The target is a sodium-dependent phosphate transporter from Streptococcus pneumoniae, possibly a single domain of it.

Target sequence: MHLGNYAAKAFDLSYKYIIDLDEKVAEKGHKTEEAINTIDEQLTRYLIALSSEALSQKESEVLTNILDSSRDLERIGDHTEALLNLTDYLQRKNVEFSDAALKELEEVYRQTSDFIKDALDSVENNDIEKARSLVERHEAINKIERVLRKTHIKRLNKGECSTQAGVNFIDIISHYTRVSDHAMNLAEKVFAEQI

Starting nanobody, numbered sequentially along the chain: QVKLEESGGGLVQAGRSLRLSCAASEHLTSLQIIGWFRQAPGKERESVAVIWNEIDSISYADSVKGRFTISRDNAKKTLYLQMNSLKPEDTAVYYCAALKGLVFFDLSWGQGTQVTVSS

Modelled complex:
Amino acid sequence: MHLGNYAAKAFDLSYKYIIDLDEKVAEKGHKTEEAINTIDEQLTRYLIALSSEALSQKESEVLTNILDSSRDLERIGDHTEALLNLTDYLQRKNVEFSDAALKELEEVYRQTSDFIKDALDSVENNDIEKARSLVERHEAINKIERVLRKTHIKRLNKGECSTQAGVNFIDIISHYTRVSDHAMNLAEKVFAEQI
Amino acid sequence: QVKLEESGGGLVQAGRSLRLSCAASEHLTSLQIIGWFRQAPGKERESVAVIWNEIDSISYADSVKGRFTISRDNAKKTLYLQMNSLKPEDTAVYYCAALKGLVFFDLSWGQGTQVTVSS
């Protein structure tokens, strides 16, 4: 299993934990994040060894691309870890989301999860057309976040949810858009010329 | 994950030659970076000879240029290191390593083979 699959899995586990509040899901999520960190450490040692002698311009560019991609995948892992910790906080404070909020979360989760997997697939297969098609879907996810932010502000104003529920819901969907940003960065490398 | 197994190490007198082999579980052309590394006692692991498949480049450490040659037999899925004019400072554990996927980082190391060069 490679680093991208760990990142996608960690994201799915972060959503599952929000929904079922099962400590076994949280434990699996944290172990997946540990695997991401372990792979990153192994990669760092390899890059240090590769650069023990001076590298050519082209060799240095290869290393830079490795570092950039690894950073984006690590950032996805960081956001999923933050989501696991946020869910622990919500559970400790007995914060509950309305049925309407949970339905909205499921819809944005599915779009974000599918987007991550399609971005990774485009990179794995060097599928330029698929990668390019993700630009509009990325913009659609960002628009959904803006709409949901406004919706939740209105619910707060009408007393239809607690302040903690509204603010933390907005925080969750903000994490989702950051995750989609990092996945888009990976896909952009497929259709961006580097020459 | 690519599996790598080194062989051919041993004790050899200075000025002599030795050939290392690394058997891979995959075709070498499917690996983006493959090469030889070494670690002497008390020192950091360093690159010795590396093939950069995507950019058709081969790099050598300055200390081994002209003496060592990296090569491959794609049919046998085997990477070689020909080490000529060996010196005592070449004494180290030699590792084969491969990186598959420049974005997804499928990194593999061999277990290592000891090369000892006596004066």

All structures and outcomes below come from a structural model and have not been measured.

What does V50Y/I55E/F104E do to the starting nanobody?

Prediction: The modelled interaction gets much weaker, and the mutant finds no reliable binding position. Originally, binder Val50 rests on target Leu50, and binder Ile55 on target Lys58, Glu59 and Val62. Binder Phe104 lies against target residues including Leu120, Val123 and Glu124. Placing acids beside glutamates and hydrophobic groups is probably costly, though the added bulk at 50 could also contribute.

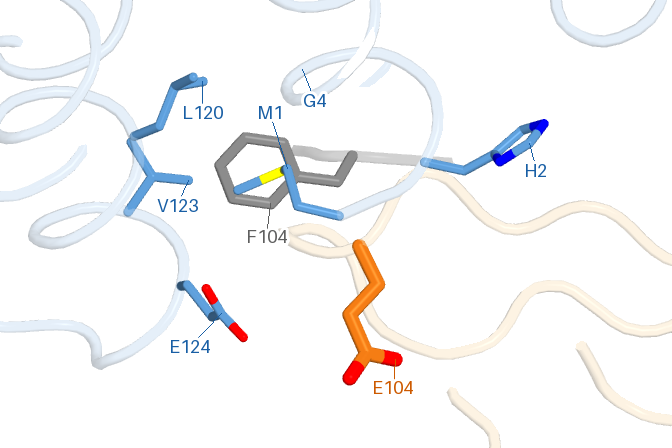
F104E near target His2, Leu120, Val123 and Glu124, with the old side chain gray, the new one orange and the target blue. Each close-up shows one of several predicted models, with close polar atoms joined by dashes; the text goes by what most predictions agree on, which may be fewer bonds.

How does V103T/F104L, in CDR3, compare with the start?

Prediction: The modelled interface holds about level, so the start remains the working design. Binder Thr103 keeps valine's contacts with target Ser69 and Val123 and adds Leu186. Binder Leu104 trades target Gly4 for Leu73 and retains the backbone hydrogen bond to Leu3. Similar shape at 103 and similar hydrophobicity at 104 may explain the tolerance.

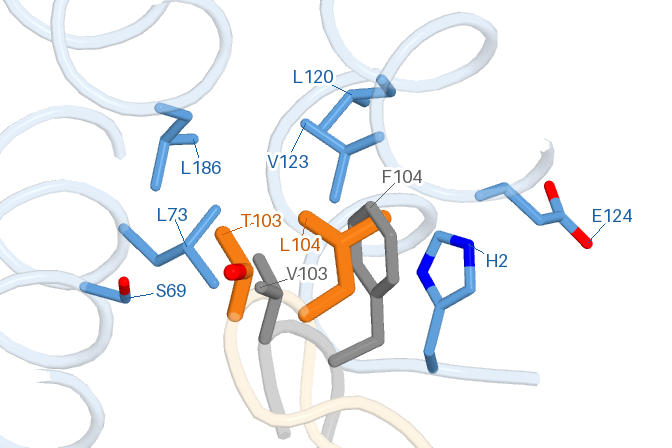
V103T/F104L among target Ser69, Leu73, Leu120, Val123 and Leu186.

What happens with S59R in CDR2?

Prediction: Modelled binding is essentially unchanged, and the mutation is left behind. Binder Ser59 only grazes target Glu59, whereas arginine forms a salt bridge with it, touches target Leu55 and hydrogen-bonds to the Ala54 backbone. The cost of desolvating and ordering a flexible, charged side chain may cancel these gains.

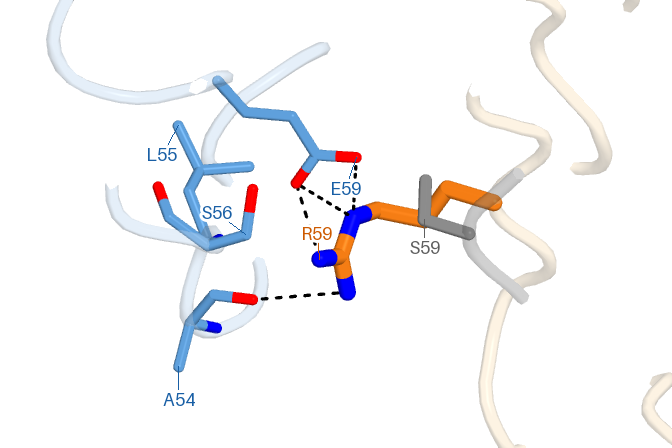
S59R beside target Ala54, Leu55 and Glu59.

What is the effect of I55V/D106E?

Prediction: The modelled interaction gets stronger, and this mutant becomes the working design. Binder Val55 keeps target Lys58 and Val62 but lets go of Glu59. Binder Asp106 had no steady partner, while the longer glutamate hydrogen-bonds to target His2. CDR3 also gains backbone hydrogen bonds to target Gly4 and Glu124. The loop may be better seated, but neither mutation can be credited alone.

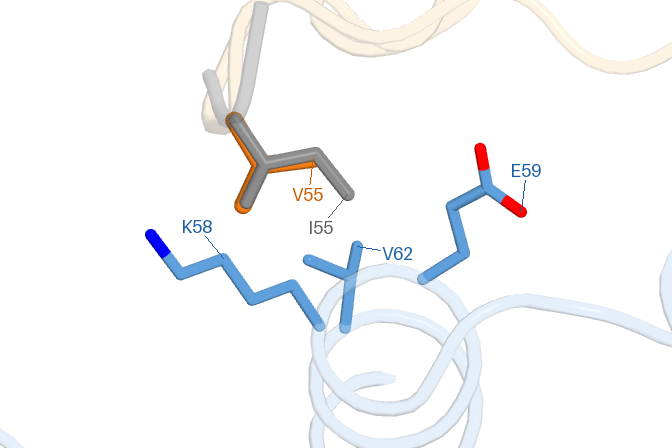
I55V beside target Lys58, Glu59 and Val62.

How does the working design respond to I33Y in CDR1?

Prediction: The modelled interface deteriorates sharply, with no dependable placement of the binder. Binder Ile33 sits against target Leu50, and a tyrosine ring is plausibly too bulky for that space.

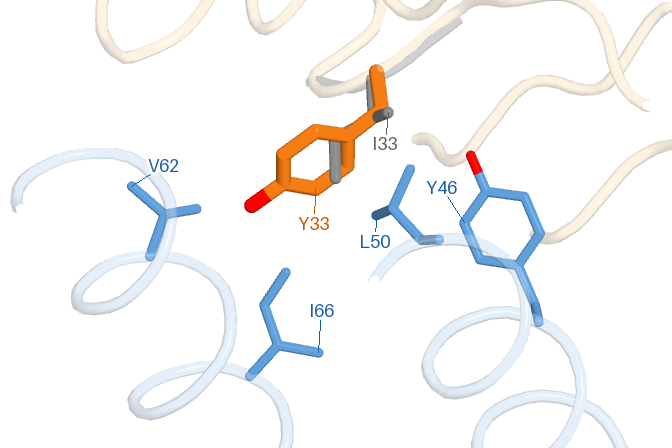
I33Y near target Tyr46, Leu50, Val62 and Ile66.

What about S57T in CDR2?

Prediction: There is no real change in the modelled interaction, and serine stays. Both binder side chains carry a hydroxyl and hydrogen-bond to target Glu59, so threonine's extra methyl appears to add nothing.

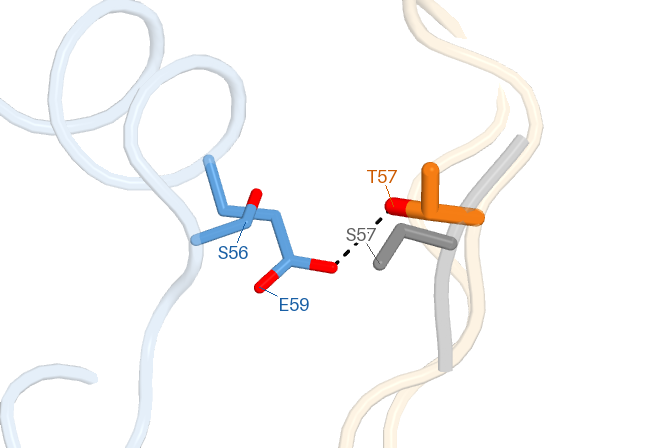
S57T beside target Ser56 and Glu59.

How does I33F fare?

Prediction: The modelled interaction becomes far weaker. Binder Phe33 reaches target Tyr46 and Leu47 as well as Leu50, but framework Ser47 loses hydrogen bonds to target Ala49 and Ser52. The ring may push the framework out of position. Since tyrosine also did badly, size or shape is a likelier problem than the hydroxyl.

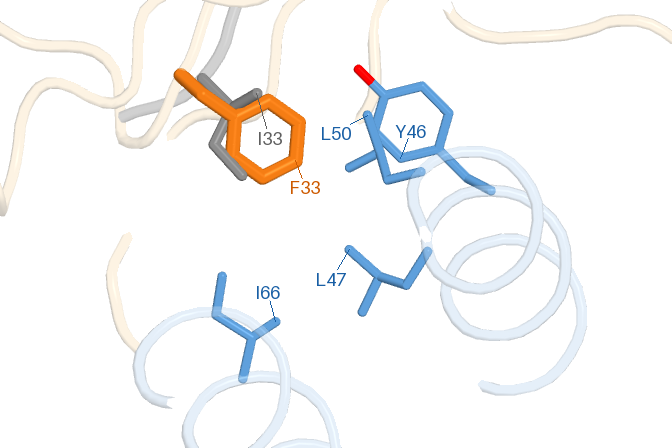
I33F among target Tyr46, Leu47, Leu50 and Ile66.

What follows from W52F/I58L/F104L?

Prediction: The modelled interface deteriorates. Binder Trp52 spans target Leu50, Leu55, Glu59 and Val62, and the smaller phenylalanine gives up Leu50 and Val62 while picking up Leu63. Binder position 58 hardly meets the target either way, and Leu104 loses backbone hydrogen bonds to target Leu3 and Glu124. F104L was tolerated in an earlier combination, which casts suspicion on W52F without isolating it.

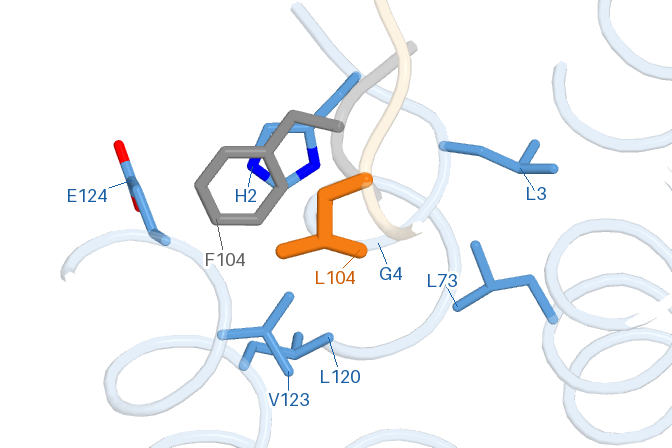
F104L near target His2, Leu3, Leu120, Val123 and Glu124.

What does L102P/F104V/F105W do to the interaction?

Prediction: It gets weaker in the model. Binder Pro102, which has no backbone NH, loses leucine's hydrogen bond to target Glu124, and binder Val104 touches only target His2. Binder Trp105 keeps target Leu43, Ile66 and Ser70 but loses Leu3, Ser69 and Leu73. Together, the mutations seem to unseat the tip of CDR3.

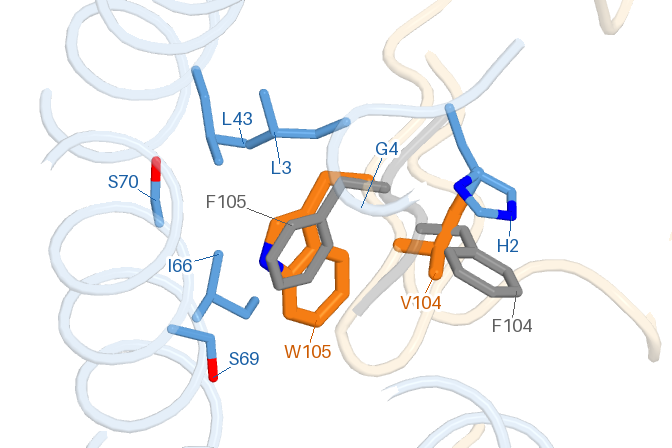
F104V/F105W near target His2, Leu3, Leu43, Ile66 and Ser70.

What happens with L102R alone?

Prediction: The modelled interface improves, and the mutation joins the working design. Binder Arg102 preserves leucine's packing on target Val123 and its backbone hydrogen bond to Glu124, while its side chain adds a hydrogen bond to the Glu124 backbone. A long stem with a positive, hydrogen-donating tip probably suits this acidic loop edge. The gain comes even though binder Glu106 loses its bond to target His2.

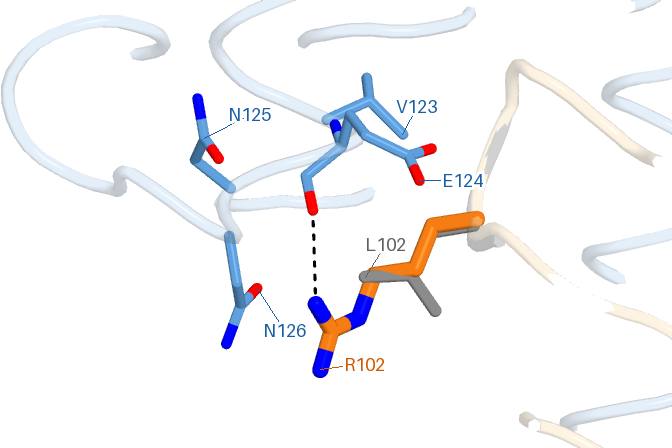
L102R beside target Val123, Glu124, Asn125 and Asn126.

How does L99V/F104L compare with this working design?

Prediction: The mutant makes a weaker modelled interaction. Binder Leu99 bridges target Leu43, Tyr46 and Ile66, but the shorter valine no longer reaches Ile66. Binder Leu104 loses target Asn5 and Leu120, and binder Arg102 loses its side-chain bond to the Glu124 backbone. Thinner packing at either mutated site could be responsible.

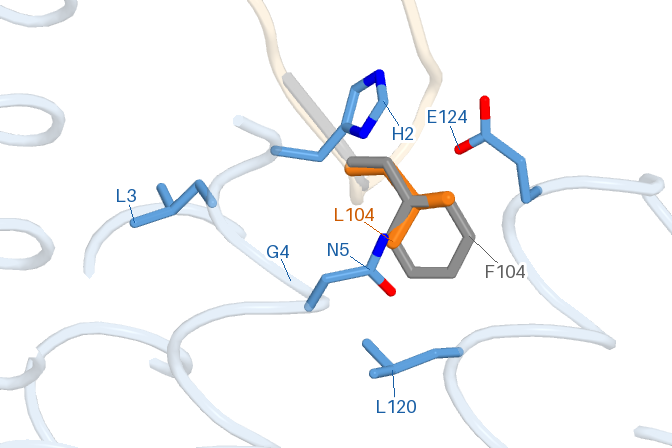
F104L near target His2, Gly4, Asn5, Leu120 and Glu124.

What is the outcome of I58Y/G101Y/L107F?

Prediction: The modelled interface deteriorates. Binder Tyr58 remains peripheral, while Tyr101 makes new contacts with target Val62 and Ile66. Binder Phe107 keeps target Gln42 but trades Tyr46 for Leu43. Meanwhile binder Arg102 exchanges its hydrogen bonds to target Glu124 for bonds to Val123 and Asn126, suggesting that the added rings shift CDR3.

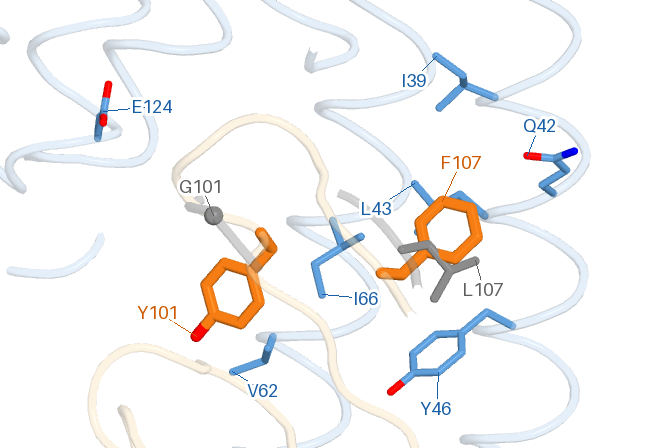
G101Y/L107F among target Gln42, Leu43, Tyr46, Val62 and Ile66.

What does the combination I33Y/E54V do?

Prediction: A large drop in modelled binding strength follows. Binder Tyr33 presses on target Tyr46, Leu50 and Ile66, which isoleucine only brushes here. Binder Val54 touches target Val62, whereas glutamate had no steady contact. However, binder Phe105 loses target Leu3 and Leu73. The earlier results at 33 make the ring the likely cause.

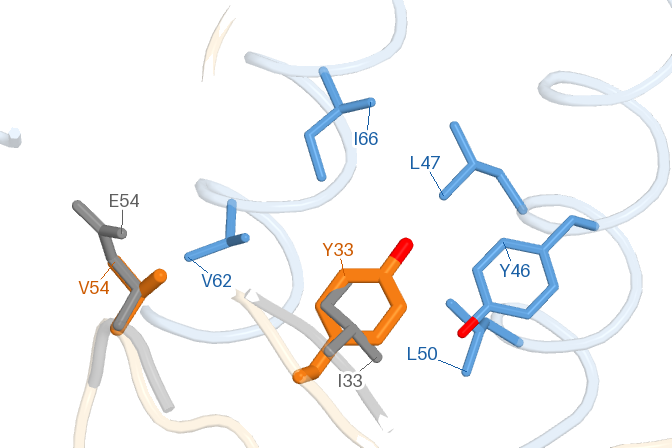
I33Y/E54V near target Tyr46, Leu50, Val62 and Ile66.

How does CDR3 respond to L99T/G101D/V103S?

Prediction: The modelled interface deteriorates greatly. Binder Thr99 hydrogen-bonds to target Tyr46 but loses Leu43 and Ile66, and binder Asp101 puts a negative charge near target Glu124. Binder Ser103 keeps only target Val123 from valine's hydrophobic contacts with Leu73, Leu120, Val123 and Leu186, and loses the backbone bonds to Gly4 and Glu124. Lost packing and charge repulsion probably add up.

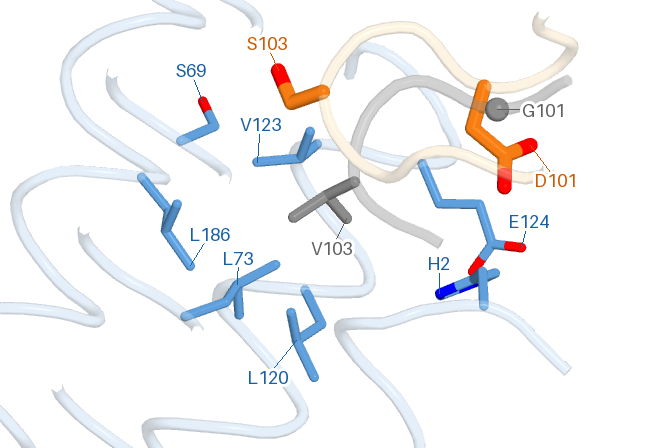
G101D/V103S near target Leu73, Leu120, Val123, Glu124 and Leu186.

What results from E54R/V55I/F104N?

Prediction: The modelled interaction gets stronger, and all three mutations enter the working design. Unlike the unpartnered glutamate, binder Arg54 hydrogen-bonds to target Asn65 and to the backbone of Ile195, where the chain ends. Binder Ile55 regains target Glu59. Binder Asn104 gives up packing on target Leu120 and Glu124, but its amide hydrogen-bonds to Asn5 and to the backbone of Gly4 and Asn5. Binder Arg102 now also bonds to the Ile195 backbone. These polar contacts plausibly explain the gain, although each mutation's share is unknown.

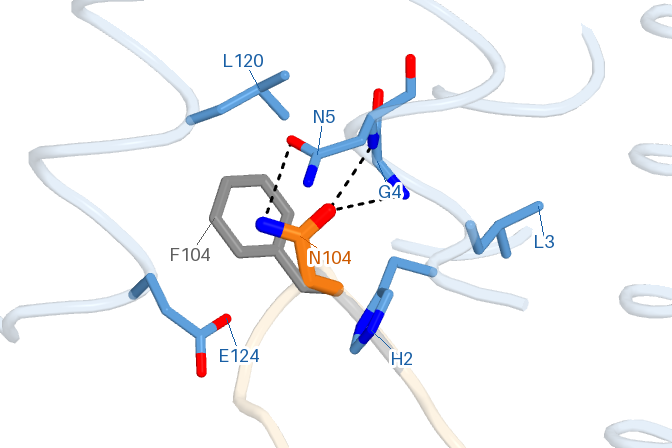
F104N near target His2, Gly4, Asn5, Leu120 and Glu124.

What does I55L/R102Q/L107N do?

Prediction: The modelled interaction weakens, so the working design stands. Binder Leu55 keeps the same partners as isoleucine, while Asn107 loses target Gln42. The shorter, neutral binder Gln102 no longer reaches target Asn126 or Ile195, and binder Arg54 also loses its hydrogen bonds. Disruption of this polar network is a likely contributor.

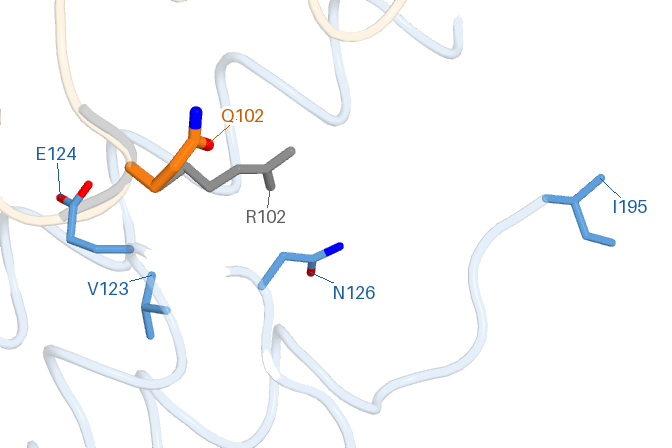
R102Q near target Val123, Glu124, Asn126 and Ile195.

The best design overall carries E54R/L102R/F104N/D106E, with position 55 back at isoleucine. Its modelled interaction is much stronger than that of the start, and its interface is confidently predicted.

Final sequence: QVKLEESGGGLVQAGRSLRLSCAASEHLTSLQIIGWFRQAPGKERESVAVIWNRIDSISYADSVKGRFTISRDNAKKTLYLQMNSLKPEDTAVYYCAALKGRVNFELSWGQGTQVTVSS

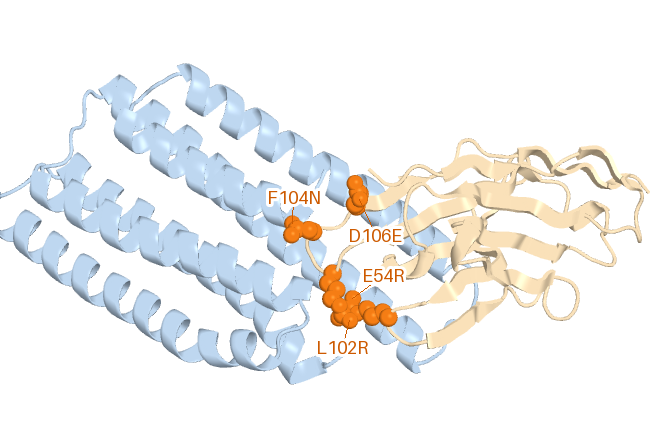
The whole final complex, with the target pale blue, the binder pale orange and side chains that differ from the start as orange spheres.

For this target, the predictions favor a close hydrophobic fit with hydrogen bonds around it. Binder Ile33, Phe37, Val50 and Trp52 gather around target Leu50, while Phe37, Leu99, Leu107 and Trp109 cover target Tyr46. Binder Ile55 lies on target Val62, Phe105 on target Leu43 and Ile66, and Val103 against target Leu73, Leu120, Val123 and Leu186. Threonine also appears tolerable at 103.

Among polar contacts, the predictions favor small hydroxyl side chains at binder 47 and 57, facing target Ser52 and Glu59, and CDR3 backbone bonds to target Gly4 and Glu124. Arginine at binder 102 is the one gain shown in isolation. Arg54, Asn104 and Glu106 are supported only in combination, and Glu106 has no steady contact in the final model.

The clearest thing to avoid is an aromatic ring at binder 33. The predictions also disfavor combinations that shorten Leu99, shrink Trp52, put proline at 102, crowd CDR3 with larger rings or bring acids near target Glu124. Extra contacts, even a salt bridge, do not by themselves ensure stronger modelled binding.